# Design review: a minibinder for dynactin subunit 6

Target, dynactin subunit 6 from Dothideomycetes: MSGDTSNRQSSSSNPRPSSKRLSTAPTAPRAPTNLDPTCTIASHALLTGHYSISVGANAILHPYSKIVSSQGLVEIGEGSMLWEKSVVGIDGVGGLEAGAEEKVTHLGKNVVVETGAIVEAGVVIGNGTLVESFTRIGEGSVIGKYCKIMTQISLSPGSVLEDYTIVYGPNQRRKDKTMERNHLVEDIKAAAHQKQIKGLQQLIPSNLAKWQTA

Starting minibinder, 91 residues: MTLEEKYEKLKELMENAINFSKEKLDEFIRLMEEHKDDEDFSIYLESAFLQALDHIVAPNEELFKEREKIMDEGFDLQKLIELAKKHFENN

The two are predicted to dock like this:
């Protein structure tokens, strides 16, 4: 049993100081992190919030990417990439009342969240899915594997996409049956992804040690 | 090209995927030919091209079916390039 009878998660999350008087970073505790030694966390990437943040092997967090665990734990699967200015785990529109349930955010293996894309809290994304630039995945959505959500699309909260779905407009979807029945295409995409990981690991200096010091 | 120059070129190509134009197609073709002997960079370019191609084929049922047929026949990059050329010649 947790053993903390005085206060569980009902305390207000550690609020960011809104005071202009504080010019240095607050001393609020960082989120607990579970960071694979092989992952890359670039300079100016940000991990913030109260719940656990885990980042799997060979995952890459580009500069200015952001993981927010204020609404629930966030898991980033092996080989997944967050590109510049992307955000994962942020609260959805409308805010939540006190006492809301934890919203676990989970990205599977080799998920790519491109520049400026936003994955809201409680979203689950299957392996190999691509979230293109400036797309917003609404709170609590469940996205299958090898989906592609094209640029500048907003999926409503609670959206459900089957595996191999291409979303190319607000209510415009196609099933990519070639991906479903021809694993050669999946293999080619996986090989390209692995080579991209290797290239980015050489190019992007990792600031991993900053996030592992307690 | 250095690794950094390749990375910056790929970022440029990906950022422009939403406006996949004839000029962008021509640039993909040129770069893929110029770098065909660079095994790592050619894979990056092919992947970026495939992602961009889906922007013109996904909204068009006829083109999407043609892309499915090409992929079912064993994945032929040149046929996919010709599919993109056909789109721009007819539009």
């Amino acid at each position: 049993m947790s053993g903390d009878t005085s206060n569980r998660q009902s305390s207000s999350s550690n609020p960011r100081p809104s005071s202009k008087r504080l010019s240095t970073a607050p001393t609020a505790p960082r989120a607990p992190t579970n960071l694979d030694p092989t992952c890359t966390i670039a300079s100016h990437a940000l991990l913030t919030g109260h719940y656990s943040i885990s980042v799997g092997a060979n995952a890459i967090l580009h500069p200015y990417s952001k993981i927010v665990s204020s609404q629930g734990l966030v898991e980033i699967g092996e080989g997944s990439m967050l590109w510049e200015k992307s955000v994962v785990g942020i609260d959805g529109v409308g805010g939540l009342e006190a006492g809301a349930e934890e919203k676990v955010t989970h990205l599977g293996k080799n998920v790519v969240v491109e520049t400026g894309a936003i994955v809201e809290a409680g979203v689950v994304i299957g392996n190999g899915t691509l979230v293109e630039s400036f797309t917003r995945i609404g709170e609590g959505s469940v996205i299958g594997k090898y989906c592609k959500i094209m640029t500048q699309i907003s999926l409503s909260p609670g959206s459900v996409l089957e595996d191999y779905t291409i979303v190319y407009g607000p209510n415009q979807r196609r099933k990519d049956k070639t991906m479903e029945r021809n694993h050669l295409v999946e293999d080619i995409k996986a090989a390209a992804h692995q080579k991209q990981i290797k290239g980015l690991q050489q190019l992007i200096p990792s600031n991993l040690a900053k996030w592992q010091t307690a | 090209m250095t690794l950094e120059e390749k990375y910056e070129k790929l970022k440029e190509l990906m950022e422009n995927a939403i406006n996949f134009s004839k000029e962008k197609l021509d640039e993909f073709i040129r770069l893929m030919e110029e770098h065909k002997d660079d095994e790592d960079f050619s894979i990056y370019l092919e992947s970026a091209f495939l992602q961009a191609l889906d922007h013109i084929v996904a909204p068009n049922e006829e083109l999407f079916k043609e892309r499915e047929k090409i992929m079912d026949e064993g994945f032929d990059l040149q046929k996919l390039i010709e599919l993109a050329k056909k789109h721009f010649e007819n539009n």

The site combined a helical stretch of the target, offering nonpolar surface from L184 to L203 with K195 and Q196 along it, and a set of loops and strands bearing W83, Y168 and charged residues such as E84, E132, K148 and R174. The binder engaged it mainly through helices 1, 3 and 4. All structures and binding outcomes here were predicted by computation, and none came from an assay.

Each mutant was built from the best design so far and compared with it.

## 1. Y7L and R67K

Y7, in binder helix 1, hydrogen-bonded to target H62 and E84 and rested against W83, L200 and L203. Binder R67, in helix 4, formed a salt bridge with target D176. Predicted binding was about the same, and neither substitution was kept. L7 only grazed the target, while K67 preserved the bridge, suggesting that the tyrosine's hydrogen bonds were dispensable.

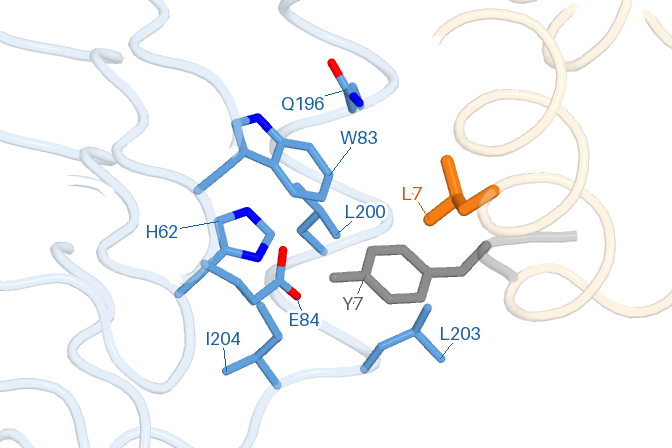
Y7L near target H62, W83, E84, L200 and L203, with the old side chain gray, the new one orange and target residues blue. In every panel, a dashed line is a polar contact in that particular model; some don't hold up in repeat predictions, and the text doesn't count them.

## 2. N60Q

Binder loop residue N60 lightly brushed target R174. Glutamine left predicted binding essentially unchanged and was set aside. The longer amide made the same marginal contact.

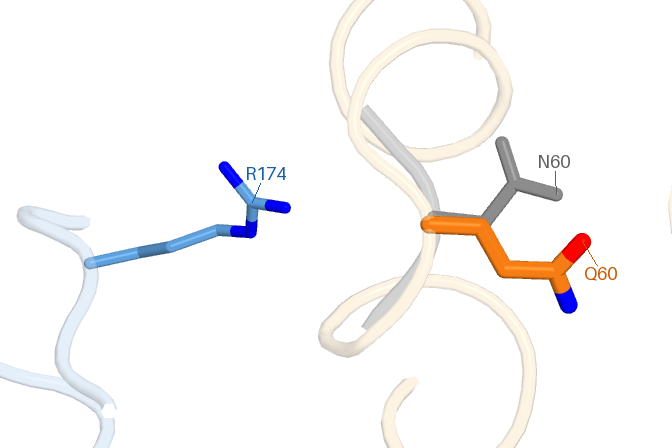
N60Q beside target R174.

## 3. K11N

K11, in binder helix 1, formed a salt bridge with target E84. The asparagine mutant was level in predicted binding and was not retained. N11 lost the bridge and only skimmed target W83, so this charge pair probably contributed little.

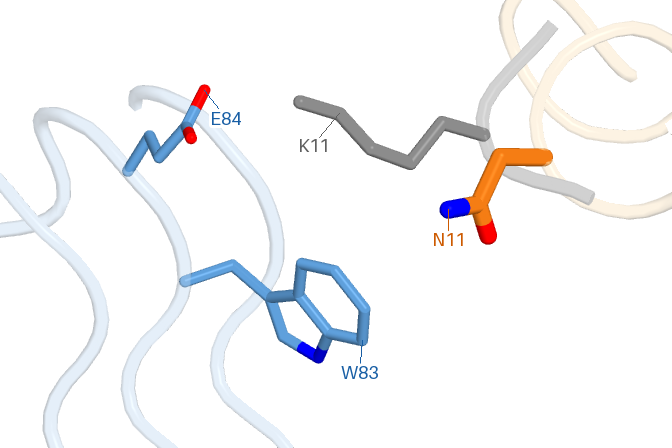
K11N with target W83 and E84.

## 4. Y7L and D54I

Binder Y7 touched target H62, W83, E84, L200 and L203, while D54, in helix 3, paired with target K148. Predicted binding became far weaker, and the mutant was dropped. It could not be placed reliably on the target, leaving its contacts unknown. Since Y7L had been tolerated in mutant 1, losing the aspartate's charge was the likelier cause, although D54I was never tried alone.

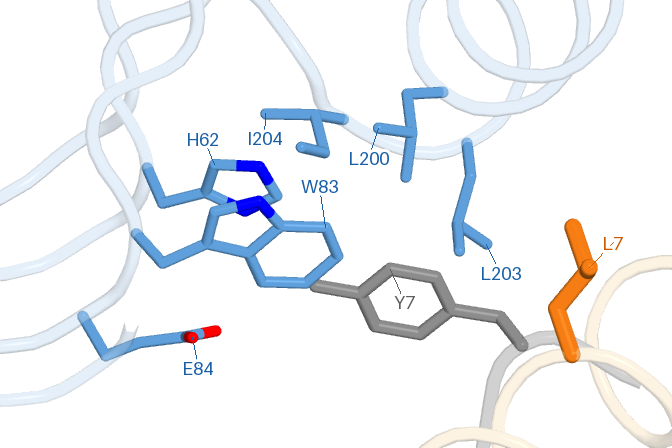
Y7L, with the mutant overlaid on the earlier design's pose, near target H62, W83, E84, L200 and L203.

## 5. E46T

E46, in binder helix 3, had no consistent target partner. Threonine gave stronger predicted binding and was carried forward. T46 itself only grazed target I188, but binder L50 now met target K189, and binder E68 gained a hydrogen bond to target T178 and a salt bridge with R181. Binder A58 and F64 lost contact with target M150 and I166, respectively. A smaller, uncharged residue may have let the helices settle together more favorably.

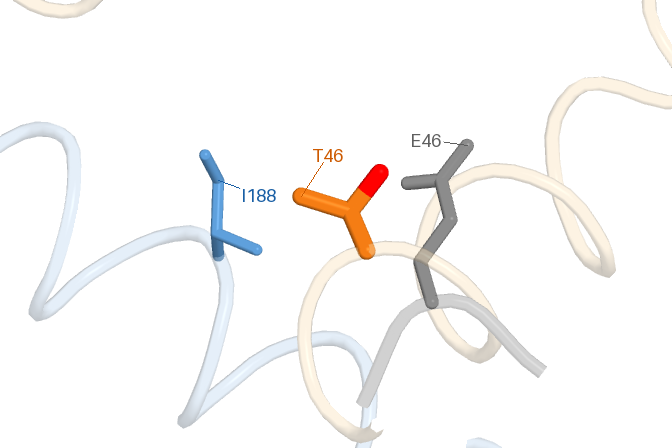
E46T next to target I188.

## 6. F64L and F75P

Binder F64, in helix 4, lay against target R174 and D176, and binder loop residue F75 covered target L184, V185 and I188. The pair weakened predicted binding greatly and was discarded. L64 scarcely reached target R174, P75 had no stable contact, and binder D40 lost its salt bridge with target K195. New polar contacts elsewhere apparently could not offset the lost aromatic packing or proline's backbone constraint, though the substitutions were not separated.

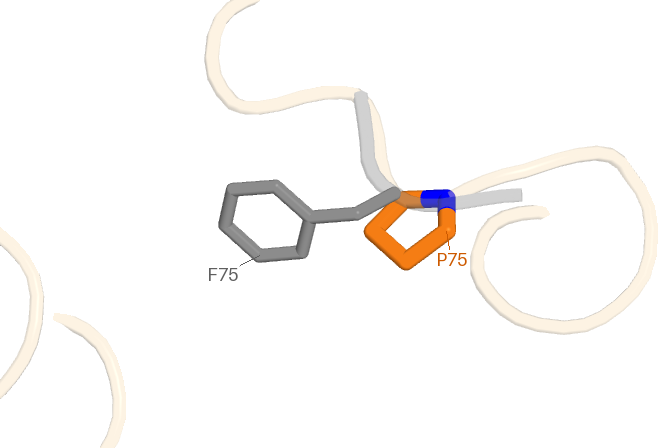
F75P, with the old binder overlaid on the new pose and no target residue near enough to draw.

## 7. P59M

P59, in the binder loop after helix 3, sat against target Y168. With methionine, predicted binding was much weaker, so proline stayed. M59 still touched that tyrosine, but binder L50 and E68 lost their links to target K189 and T178, respectively. Proline's rigidity may have helped position the flanking helices.

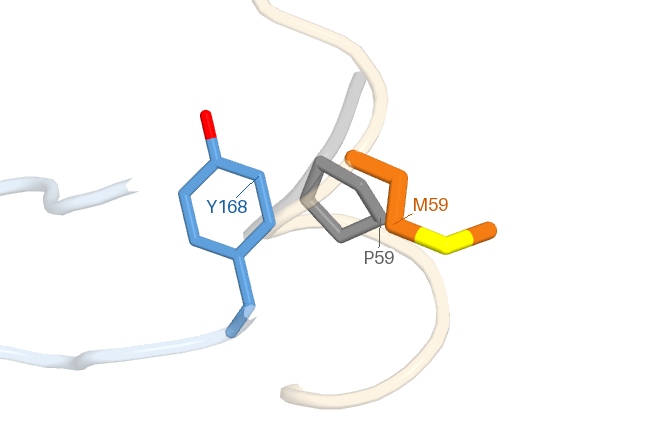
P59M beside target Y168.

## 8. I18A

Binder loop residue I18 leaned on target T151. Alanine made no appreciable difference to predicted binding and was not adopted. A18 still reached target T151, suggesting that a bulky side chain was unnecessary.

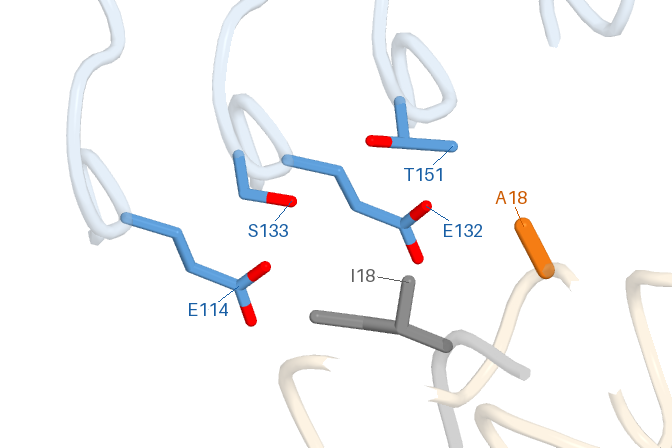
I18A among target E114, E132, S133 and T151.

## 9. Y44M

In the best design so far, Y44 of binder helix 3 contacted target Q196. Predicted binding strengthened with methionine, which was kept alongside T46. M44 lay across target A192, K195 and Q196, and binder Y7 gained contacts on the same target helix, although binder I43 lost some. A flexible nonpolar chain probably fitted this surface better than a rigid ring.

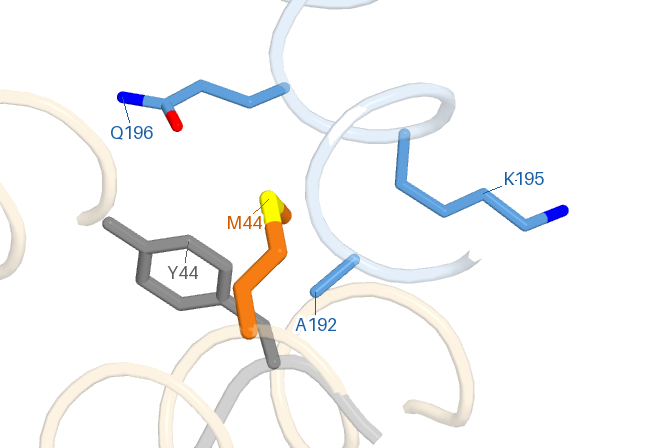
Y44M with target A192, K195 and Q196.

## 10. E4M and D40L

Binder E4, in helix 1, brushed target L203, while binder D40, in helix 3, lay against target K195 in a salt bridge. Far weaker predicted binding followed, and both substitutions were dropped. M4 settled against target L203 and L40 still touched target K195, but the bridge disappeared, as did binder M44's contact with target A192. The missing charge pair was a plausible cause, but neither substitution was tested alone.

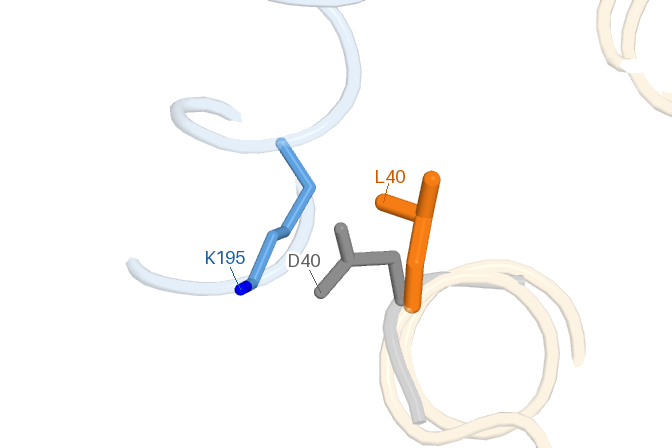
D40L beside target K195.

## 11. A17R

A17, in a binder loop, made only glancing contact with target E132. Predicted binding held steady with arginine, which was not kept. R17 formed salt bridges with target E114 and E132, while binder K11, M14 and E15 lost contact with target W83. These gains and losses may have cancelled.

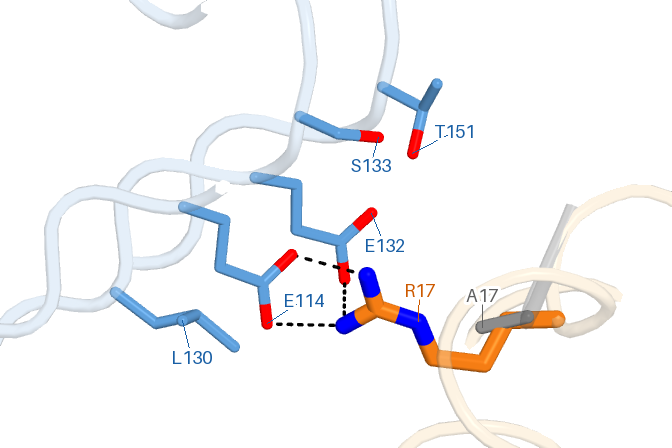
A17R near target E114, L130 and E132.

## 12. K11F

Binder K11 now rested on target W83 as well as pairing with E84. Phenylalanine gave comparable predicted binding, so lysine remained. F11 traded the salt bridge for contact with the rings of target H62 and W83. Together with K11N, this suggested a tolerant position.

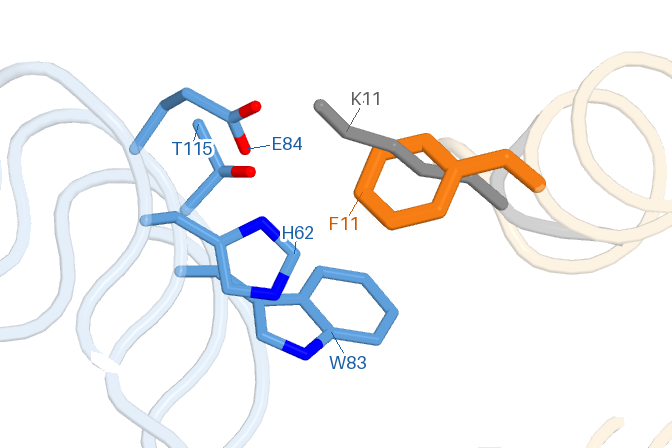
K11F with target H62, W83, E84 and T115.

## 13. G74S

Binder loop residue G74 was just within reach of target N182. Serine had little effect on predicted binding and was passed over. Its contact remained slight, and the added hydroxyl apparently found no useful partner.

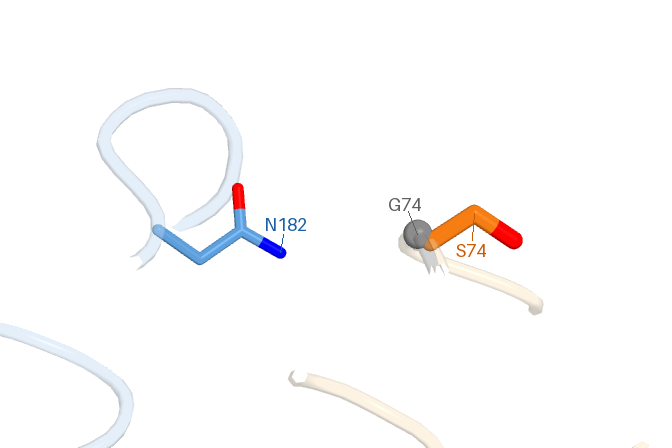
G74S beside target N182.

## 14. E61P

E61, early in binder helix 4, skimmed target R174. Predicted binding scarcely moved, and glutamate stayed. P61 made similarly faint contact, and was probably tolerated because proline can fit a helix's first turn.

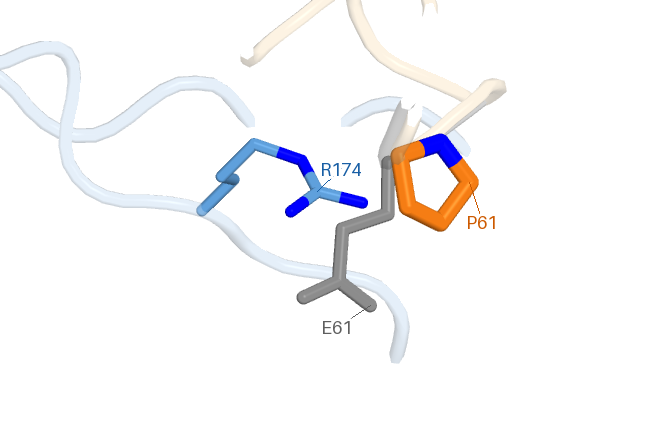
E61P near target R174.

## 15. E4D

Binder E4 lay at the fringe of target L203. Shortening it to aspartate neither strengthened nor weakened predicted binding noticeably, and the substitution was left out. D4 preserved both the charge and the faint contact.

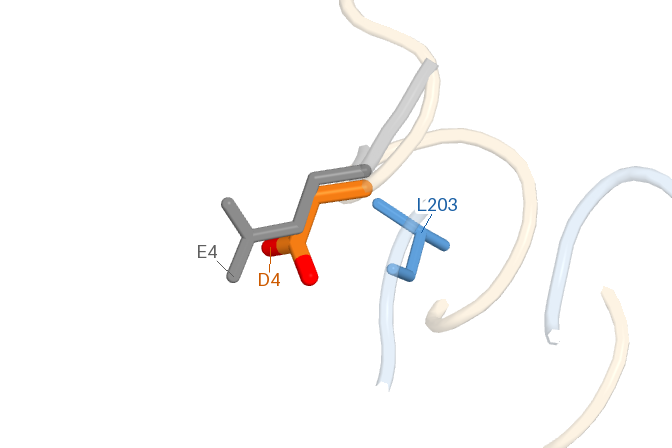
E4D beside target L203.

## 16. E15D

E15, in binder helix 1, touched target W83 and hydrogen-bonded to T115, but sat near the like charge of target E84. The mutant showed similar predicted binding and was not retained. D15 made no lasting contact, while binder N16 gained a hydrogen bond to target E132. That bond and reduced repulsion may have balanced the losses.

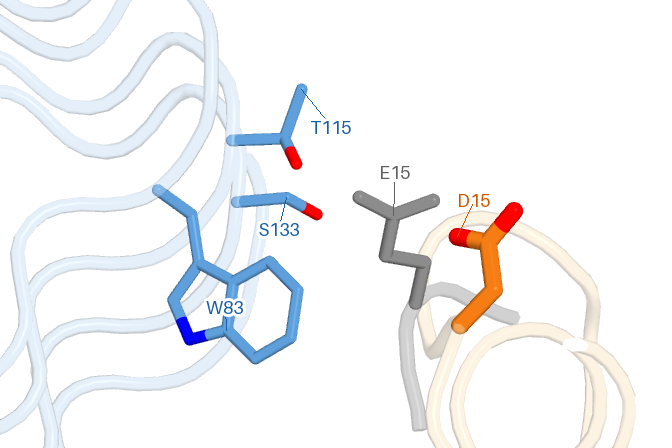
E15D with target W83, T115 and S133.

## 17. Y7L and R67I

Binder Y7 now hydrogen-bonded to the backbone of target K195 and G199 and lay against Q196, G199, L200 and L203. Binder R67 still paired with target D176. Predicted binding was stronger, and both substitutions were carried forward.

L7 nestled against target G199, L200 and L203, and I67 exchanged the salt bridge for contact with target T178. Binder L3, E4 and L10 also gained contacts, suggesting a closer fit of helix 1. The contrast with mutant 1 could reflect isoleucine rather than lysine at position 67, or the presence of binder T46 and M44, so neither substitution could take sole credit.

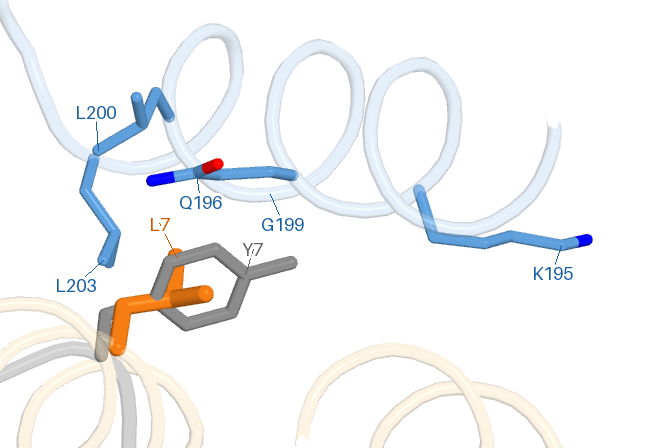
Y7L among target K195, Q196, G199, L200 and L203.

## 18. I18S

Binder I18 still rested against target T151. Serine left predicted binding about where it was and was not adopted. S18 only grazed that threonine, which, like the alanine result, implied that this contact mattered little.

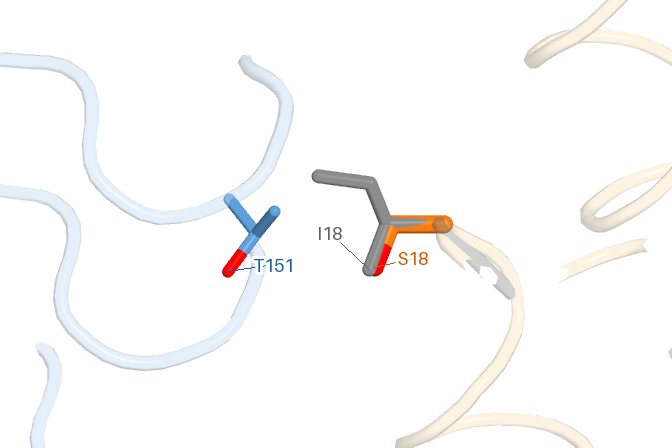
I18S beside target T151.

## The best design and what the target favors

Mutant 17 was the best overall, carrying Y7L, Y44M, E46T and R67I. Its predicted binding was far stronger than the starting design's, and its interface was modelled with confidence.

Its sequence: MTLEEKLEKLKELMENAINFSKEKLDEFIRLMEEHKDDEDFSIMLTSAFLQALDHIVAPNEELFKEIEKIMDEGFDLQKLIELAKKHFENN

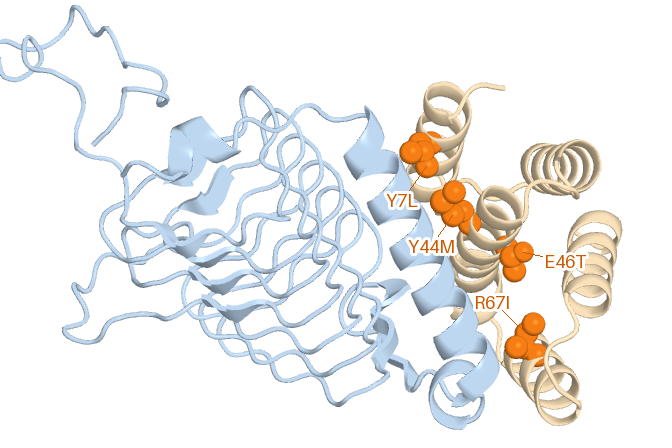
The whole final complex, with the target pale blue, the binder pale orange and side chains that differ from the start as orange spheres.

The predictions favored nonpolar side chains along the target's helical surface. Binder L3 and L7 covered the area around target G199 and L203, binder I43 and a flexible M44 spanned target I188 to Q196, and binder I67, M71 and F75 met target T178, L184, V185 and I188. At binder position 46, small, neutral threonine was preferred to glutamate.

They also favored keeping acidic residues at binder positions 40 and 54, opposite target K195 and K148, and phenylalanines at 64 and 75, although that evidence came from double mutants. The case for binder P59, against target Y168, rested on a single substitution. Binder Q51 and H55 hydrogen-bonded to target E132, and binder D72 paired with target R181, but these were never varied.

On these predictions, the changes to avoid are making binder D40 or D54 nonpolar, removing both phenylalanines, and exchanging the loop proline for a flexible residue. The substitutions tried at binder positions 11, 15, 17, 18, 60, 61 and 74 offered little predicted gain, even when they added salt bridges.